# Side-chain changes in a nanobody against Imm1

The target was the immunity protein Imm1 from Micromonosporaceae, possibly a single domain of it.

Target sequence: MTEIVWGGGAGESAFVTAASVRSVLVELDRSAVAFPFIAEVVIENGDSLGIALGRVKSVLNFVSASKKPPYLASEGRSPAAGDGVVRFDYFGSATEFPSWQEIPMSDAMDAVCNFVATGVRPDSVAWTEV

Starting nanobody, numbered sequentially along the chain: QLQLVESGGGLVQAGGSMRLSCAASGTILSPRVGWHRQAPGKQRELVARIVIVATSYDDSVKGRFTISRDNTKNTVYLQMNSLKVEDTAVYYCAAVEGYDPRYSADYFDYWGQGTQVTVSS

The predicted pose of the binder on its target:
Amino acid sequence: MTEIVWGGGAGESAFVTAASVRSVLVELDRSAVAFPFIAEVVIENGDSLGIALGRVKSVLNFVSASKKPPYLASEGRSPAAGDGVVRFDYFGSATEFPSWQEIPMSDAMDAVCNFVATGVRPDSVAWTEV
Amino acid sequence: QLQLVESGGGLVQAGGSMRLSCAASGTILSPRVGWHRQAPGKQRELVARIVIVATSYDDSVKGRFTISRDNTKNTVYLQMNSLKVEDTAVYYCAAVEGYDPRYSADYFDYWGQGTQVTVSS
């Protein structure tokens, strides 16, 4: 059973299916506009895909069920601007992500939907080992 | 079993730089690793955390300290620049084995023995 988890400590979560996950992501993204945060999508085999919500662009991080390297981070094609980081709340902690990770929110949501539907890390995203 | 060993500490003059290393043995470091410090008579405090590639810093060190990881060496680093006397402390690295994204950002279950950093005026 696939679960999306957000918030720290007490944990907020919902079970999702291939049919429901996009509507859940859209609602979370809308709620995150005031305070952008990371949600984690965990599929039945334990693979997880973190998605940043609340901004125009997103970042993705993939961790296999083993929890061991290599970890995979989304790679955008735009040059970094400013201090080279973008900030999201990560389970109660203000956290900096490298801006080279940024991809369009629509691409990030499509990737999560694909991940939930197939159980496989989406190949529509360029990934960097980190 | 995950074991953590800090190194790189010592004596340095204020304004100087130092790099600490946290080497893991037994298994590969998990996605989440943190550096903490404890000054004499003070409580241990989180200094820096890395989760995969994402980082967080205590306000007192932001802009001066940088956490990084090298998975090929199974090592996490803390680069400390513009050191101040108040940075004097024992520095500990900590990690989570069996990482679960549902854990609080502050949760760590494996700790090293620490390395002393002393900043002289």
């Amino acid at each position: 059973m696939t679960e999306i988890v957000w918030g720290g400590g007490a944990g907020e979560s919902a079970f999702v299916t291939a049919a429901s996950v996009r509507s859940v992501l859209v609602e979370l993204d809308r709620s995150a506009v005031a305070f952008p945060f990371i949600a984690e999508v965990v599929i039945e085999n334990g693979d997880s895909l973190g998605i940043a919500l609340g901004r125009v662009k997103s970042v993705l991080n993939f961790v296999s069920a083993s929890k061991k390297p290599p970890y995979l981070a989304s790679e955008g094609r735009s040059p970094a601007a400013g201090d080279g980081v973008v900030r999201f709340d990560y389970f109660g902690s203000a956290t900096e992500f490298p801006s080279w990770q940024e991809i369009p929110m629509s691409d990030a949501m499509d990737a999560v939907c694909n991940f939930v539907a197939t159980g496989v890390r989406p190949d529509s995203v360029a990934w960097t080992e980190v | 079993q995950l074991q953590l060993v800090e190194s790189g500490g010592g004596l340095v003059q204020a304004g100087g730089s130092m790099r600490l290393s946290c080497a893991a043995s037994g298994t590969i470091l998990s996605p989440r690793v943190g550096w903490h410090r404890q000054a004499p008579g003070k409580q241990r405090e989180l200094v820096a955390r890395i989760v995969i590639v994402a980082t967080s810093y205590d306000d007192s060190v932001k802009g001066r300290f940088t956490i990084s990881r090298d998975n090929t060496k199974n090592t996490v680093y803390l680069q400390m620049n513009s050191l101040k006397v108040e940075d004097t402390a024992v520095y500990y690295c900590a990690a989570v084995e069996g990482y679960d994204p549902r854990y609080s950002a502050d949760y760590f279950d494996y700790w090293g023995q620490g390395t002393q950093v002393t900043v002289s005026s």

All structures and binding outcomes described here were computed by a structure prediction model rather than measured.

## Trial 1: T55N+Y103M

Against the starting design, T55N+Y103M was predicted to leave the nanobody a poorer binder. In CDR2, Asn55 kept the backbone hydrogen bond that Thr55 made with target Glu96. In CDR3, Tyr103 had only grazed target Phe91, and Met103 stayed similarly peripheral. Binder Ser30 gained a backbone hydrogen bond to target Tyr71, while binder Ile28 lost contact with target Pro69. These small shifts did not clearly explain the result. The starting design remained the baseline.

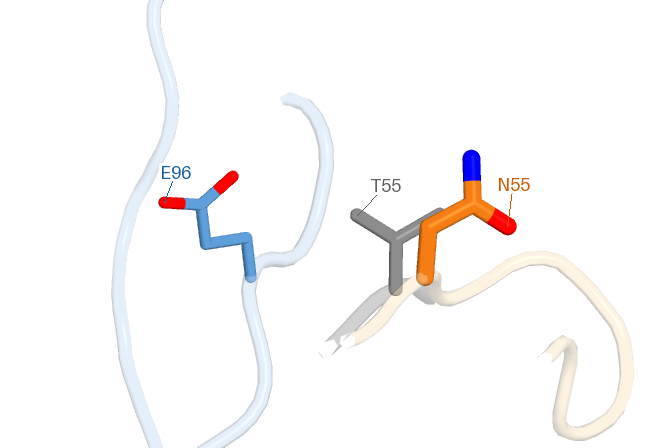
T55N beside target Glu96, with the old side chain gray, the new one orange and the target's residues blue. Each close-up shows one of several predicted models, with close polar atoms joined by dashes; a bond that most other predictions lack is treated as absent in the text.

## Trial 2: I28S+V53I

I28S+V53I strengthened predicted binding to the target. In CDR2, Ile53 kept valine's contacts with target Pro98 and Val130 and also reached Trp100. In CDR1, Ser28 lay against target Lys68, whereas Ile28 had met Pro69. Isoleucine's extra carbon plausibly covered the hydrophobic patch better, although neither change was tested alone. Both entered the baseline.

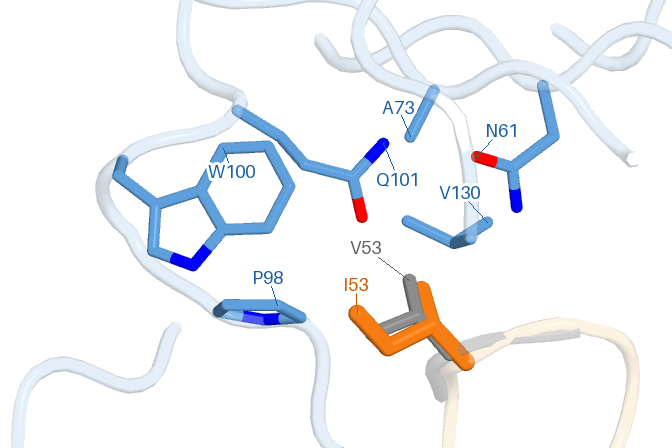
V53I among target Pro98, Trp100 and Val130.

## Trial 3: A54L+Y103F

With A54L+Y103F, predicted binding went down sharply. Binder Ala54 in CDR2 had rested on target Phe97, while binder Tyr103 had only brushed target Phe91. The variant could not be placed reliably on the target, so its contacts were unknown. Leucine may have been too large for the space alanine occupied. The baseline stood.

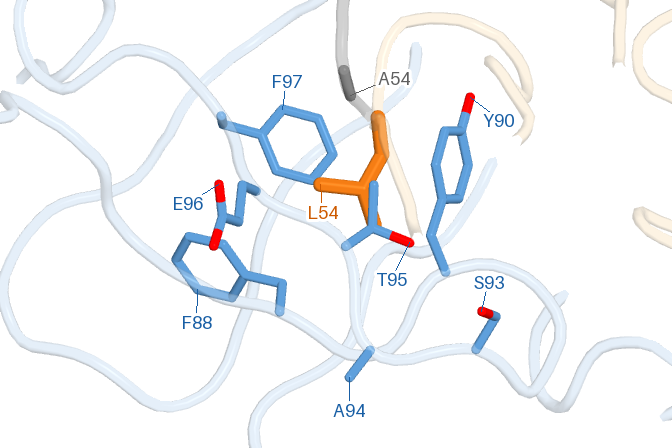
A54L laid onto the baseline's pose, near target Tyr90 and Phe97.

## Trial 4: I53V+Y99P

The expected effect of I53V+Y99P on affinity was detrimental. Binder Val53 no longer reached target Trp100. In CDR3, Tyr99 had hydrogen-bonded to target Glu40 and Tyr90 and leaned on Val63 and Lys67. Proline, lacking both the hydroxyl and the aromatic ring, kept only the Lys67 contact. Either loss could have mattered, and neither change was kept.

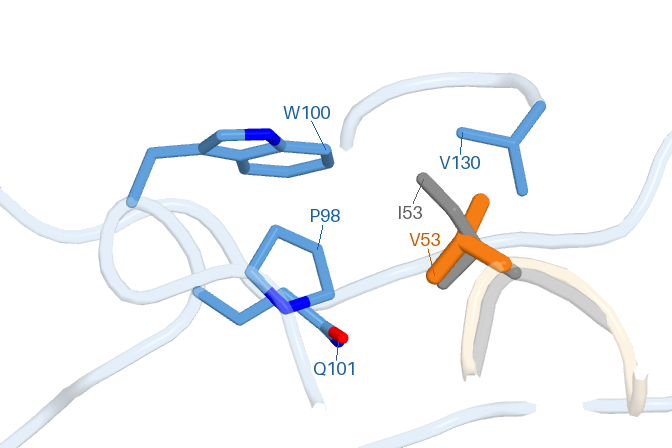
I53V beside target Pro98, Trp100 and Val130.

## Trial 5: P31F+A54F

Against the baseline, P31F+A54F was predicted to make a far poorer binder. Pro31 in CDR1 had sat against target Lys67 and Tyr71, and binder Ala54 against target Phe97. With bulky rings replacing both compact residues, no dependable binding arrangement emerged. Crowding was a plausible cause, and the pair was dropped.

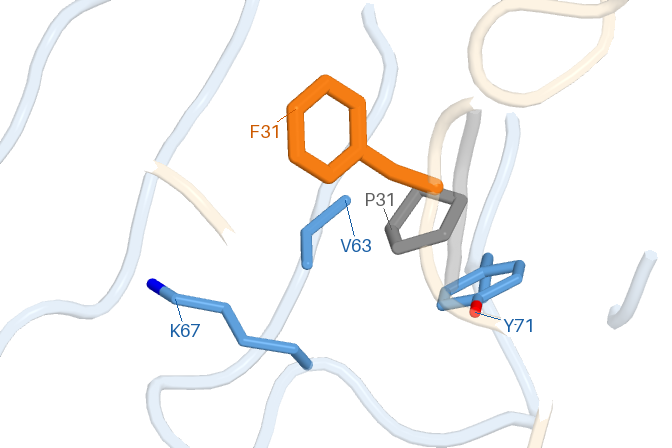
P31F laid onto the baseline's pose, near target Val63, Lys67 and Tyr71.

## Trial 6: S28R+A54P

S28R+A54P greatly weakened modelled binding. Binder Ser28 and Ala54 had contacted target Lys68 and Phe97 respectively, but the variant's placement was too uncertain to assign contacts. Proline restricts the backbone and might have disturbed the neighboring hydrogen bond between binder Thr55 and target Glu96. Arg28 might also have been repelled by the target's Lys68. The baseline was unchanged.

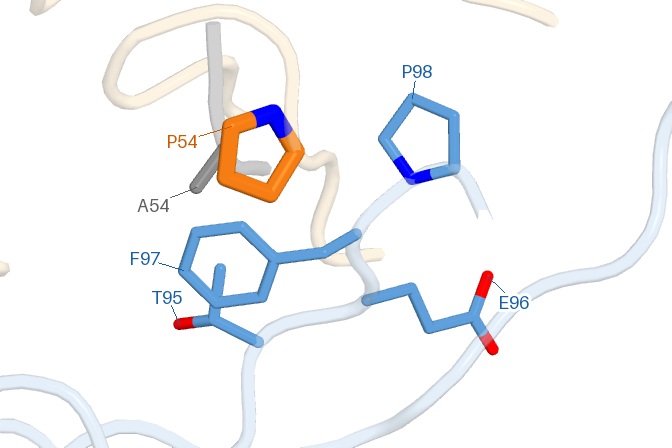
A54P beside target Thr95, Glu96, Phe97 and Pro98.

## Trial 7: P31F+Y99L

With P31F+Y99L, computed binding went down. Binder Phe31 kept proline's contact with target Tyr71 and added a backbone hydrogen bond to it, but lost Lys67. Binder Leu99 merely skimmed target Lys67 and could not replace tyrosine's hydrogen bonds to Glu40 and Tyr90. Because Phe31 allowed a defined complex here, A54F looked the likelier source of trouble in trial 5. Neither change was retained.

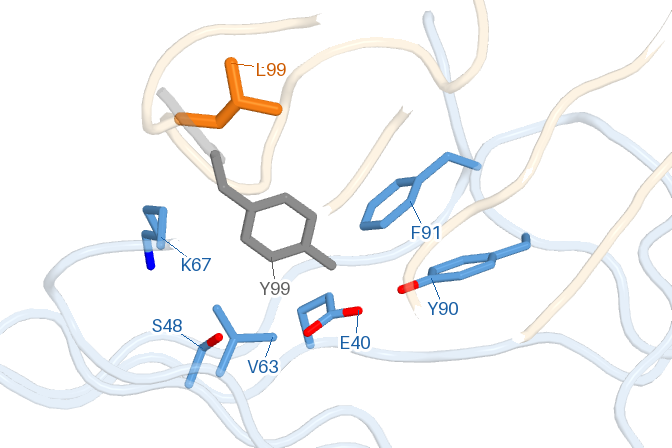
Y99L among target Glu40, Val63, Lys67 and Tyr90.

## Trial 8: S28T+T55N

The predicted effect of S28T+T55N on affinity was unfavorable. Binder Ser28 had rested against target Lys68, whereas Thr28 made only glancing contact with Lys68 and Pro69. Binder Asn55 again preserved the backbone bond with target Glu96. Threonine favors extended backbones more than asparagine does, which may explain why both variants carrying T55N fell behind. The baseline stood.

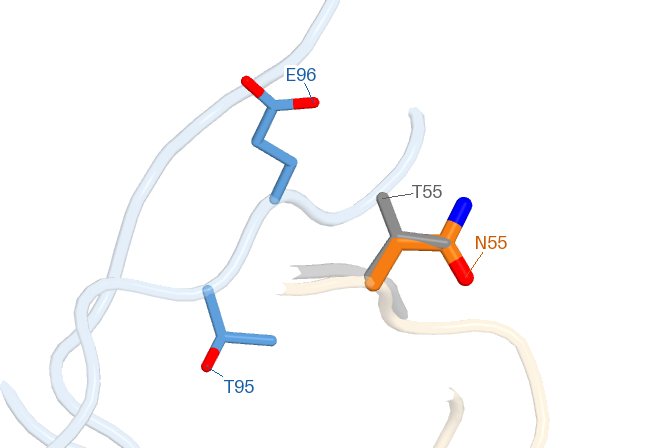
T55N beside target Thr95 and Glu96.

## Trial 9: S30I+I53V

Against the baseline, S30I+I53V was predicted to give a much poorer binder. CDR1 position 30 only brushed target Tyr71 as either serine or isoleucine, but neighboring Leu29 lost its backbone hydrogen bond to that tyrosine. Binder Val53 again gave up target Trp100. Loosening two loops at once may account for the size of the drop. Both changes were discarded.

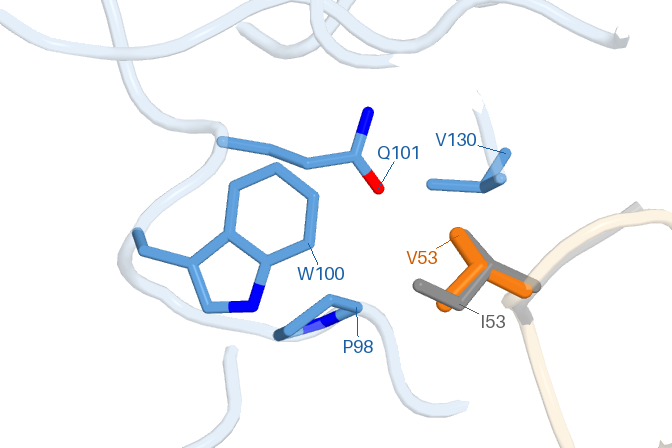
I53V near target Pro98, Trp100, Gln101 and Val130.

## Trial 10: V51G+T55H

V51G+T55H severely weakened predicted binding. In CDR2, Val51 had lain against target Tyr90, and Thr55 had paired with the backbone of target Glu96. The model found no trustworthy placement for the variant. Glycine removed a hydrophobic side chain and may have made the loop too flexible, while histidine may have suited the backbone pairing less well. Neither was kept.

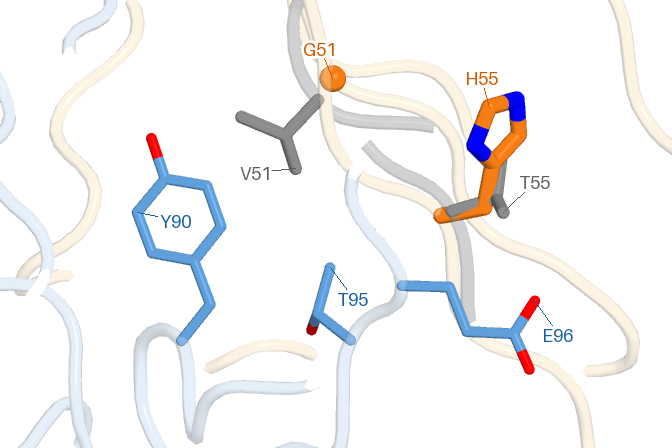
V51G+T55H laid onto the baseline's pose, near target Tyr90, Thr95 and Glu96.

## Trial 11: V51I+I52V

With V51I+I52V, predicted binding went up. In CDR2, the larger Ile51 stayed on target Tyr90, while the smaller Val52 kept target Asn61 and Tyr71 but lost Val63. Binder Ser56 regained a hydrogen bond to the backbone of target Ala94, lost in trial 2, although binder Tyr99 lost its bonds to target Glu40 and Tyr90. The contacts alone did not explain the gain, but redistributing bulk may have seated CDR2 better. Both changes joined the baseline.

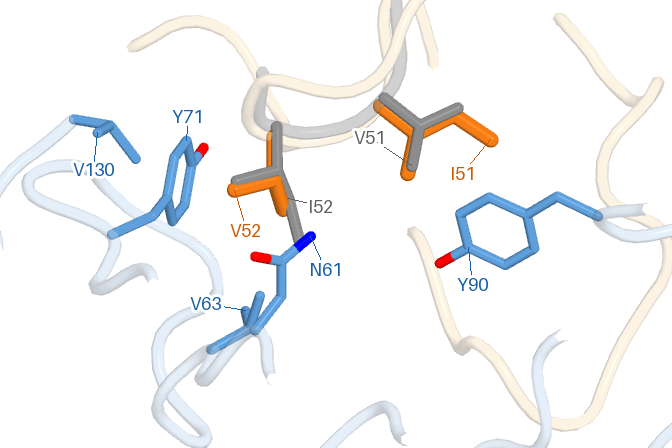
V51I+I52V among target Asn61, Val63, Tyr71 and Tyr90.

## Trial 12: P31A+A105Y

The expected effect of P31A+A105Y on affinity was detrimental. Binder Pro31 had touched target Val63, Lys67 and Tyr71, whereas Ala31 held only Tyr71, adding a backbone hydrogen bond to it. In CDR3, Tyr105 extended alanine's contact with target Phe91 to Gly8 and Gly9. Binder Tyr99 recovered its hydrogen bonds, but binder Arg49 and Ser56 lost theirs to target Thr95 and Ala94. The CDR3 gains apparently did not offset the losses elsewhere, and the baseline stood.

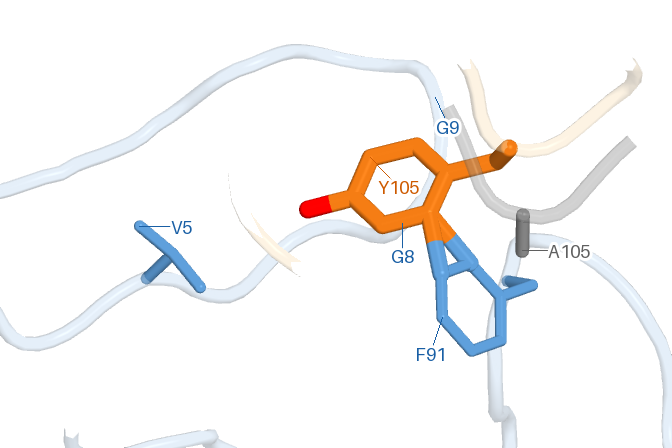
A105Y beside target Val5, Gly8, Gly9 and Phe91.

## Trial 13: R102K+Y103E

Against the baseline, R102K+Y103E was predicted to make a better binder. In the baseline's CDR3, Arg102 touched target Val5 but lacked the salt bridge to Glu3 seen in the starting design. Lys102 made both contacts. Binder Glu103 grazed target Gly8, Gly9 and Phe91, where Tyr103 had no consistent partner.

Elsewhere, binder Ala54 reached target Tyr90, binder Tyr99 bonded to target Glu40 again, and binder Arg49 switched its hydrogen bond from target Thr95 to Ser93. The restored charge pair plausibly helped, but the two changes were not separated. Both were carried forward.

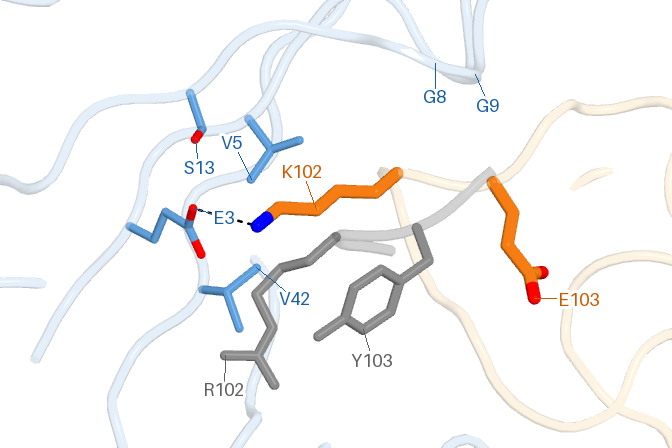
R102K+Y103E near target Glu3, Val5, Gly8 and Gly9.

## Trial 14: K102N+A105K

K102N+A105K weakened modelled binding. The binder's short, neutral Asn102 lost the salt bridge with target Glu3 and the contact with Val5, meeting Gly11 instead. Binder Ala105 had nestled against target Phe91 and shared a backbone hydrogen bond with it, whereas Lys105 lay against Gly92. CDR3 thus appeared to lose two anchors, which new contacts from binder Arg32 and Arg49 around target Phe91 did not make up for. The pair was dropped.

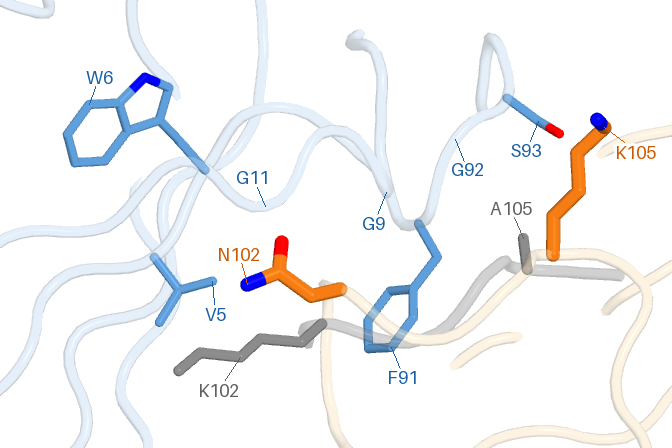
K102N+A105K near target Val5, Gly11, Phe91 and Gly92.

## Trial 15: S30Y+A54F

With S30Y+A54F, computed binding fell steeply. Binder Ser30 had only skimmed target Lys67 and Tyr71, while binder Ala54 was tucked against target Tyr90 and Phe97. As with the earlier replacements of Ala54, no reliable complex emerged. That pattern suggested a tight site, although a contribution from binder Tyr30 could not be excluded. The baseline was unchanged.

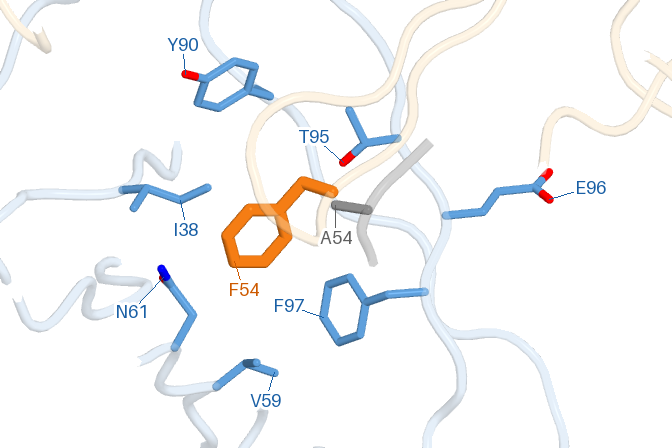
A54F among target Asn61, Tyr90 and Phe97.

## Trial 16: P101S+E103Y

The predicted effect of P101S+E103Y on affinity was strongly detrimental. In CDR3, Ser101 kept proline's contacts with target Glu40 and Phe91 but lost Val5, while binder position 103 remained peripheral. In CDR2, Ile51, Val52 and Ala54 lost contact with target Phe91, Asn61 and Tyr90 respectively. Proline's rigidity may have supported the wider fit, though the return of Tyr103 could also have mattered. Neither change was kept.

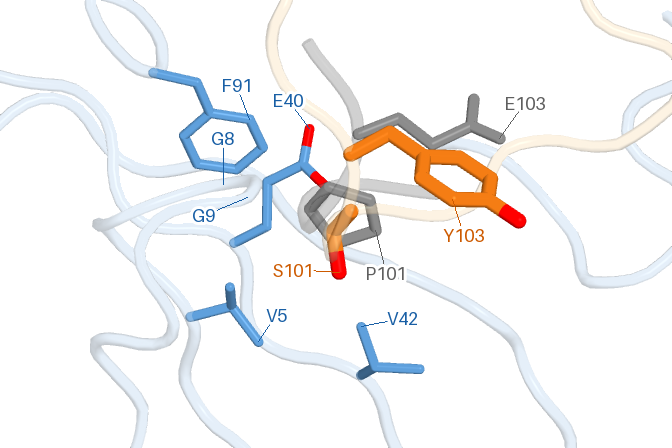
P101S+E103Y near target Val5, Glu40 and Phe91.

## Trial 17: R49S+G98A

Against the baseline, R49S+G98A was predicted to leave a poorer binder. Arg49 in CDR2 had hydrogen-bonded to target Ser93, whereas Ser49, presumably too short, made no lasting contact. In CDR3, Ala98 lost glycine's faint touch on target Lys67. Binder Ile51, Ala54 and Tyr99 also lost some packing, and the baseline stood.

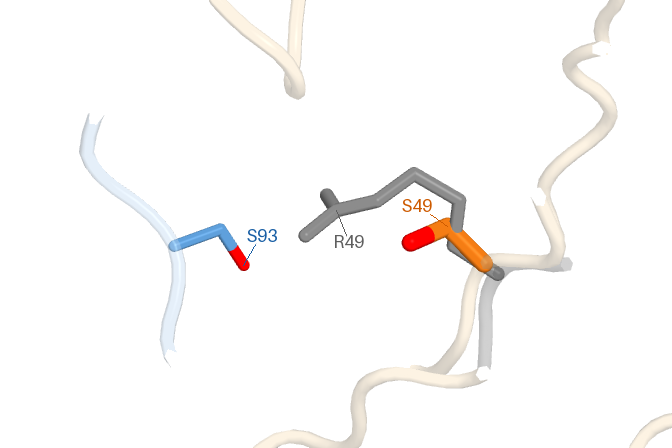
R49S beside target Ser93.

## What the predictions favor against Imm1

The best design was that of trial 13, carrying I28S+V51I+I52V+V53I+R102K+Y103E. It was predicted to bind far better than the starting design, with a confidently modelled interface.

Final sequence: QLQLVESGGGLVQAGGSMRLSCAASGTSLSPRVGWHRQAPGKQRELVARIIVIATSYDDSVKGRFTISRDNTKNTVYLQMNSLKVEDTAVYYCAAVEGYDPKESADYFDYWGQGTQVTVSS

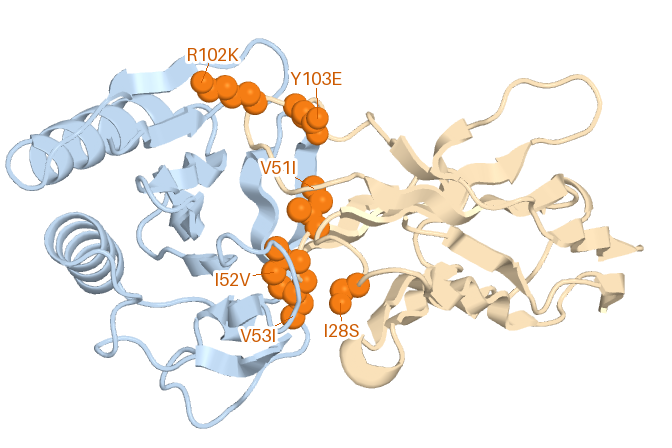
The final complex, with the target pale blue, the binder pale orange and side chains that differ from the start as orange spheres.

Because all changes came in pairs, preferences at single positions remained inferences. In CDR2, the predictions favored hydrophobic side chains of closely matched size: Ile51 on target Tyr90 and Phe91, Val52 on target Asn61 and Tyr71, Ile53 reaching target Trp100, and a small Ala54 against target Tyr90 and Phe97. Beside these, they favored threonine at binder position 55, pairing with the backbone of target Glu96, and a long hydrogen-bond donor at 49, reaching target Ser93.

In CDR3, they favored an aromatic, hydrogen-bonding Tyr99 near target Glu40 and Tyr90, a rigid Pro101, a positive Lys102 facing target Glu3, and a compact Ala105 against target Phe91. In CDR1, they favored serines at 28 and 30 and proline at 31, with Leu29 keeping its backbone bond to target Tyr71.

The predictions disfavored variants with bulk or proline at binder position 54, glycine at 51, large residues at 30, or replacements for Thr55, Tyr99 or Pro101.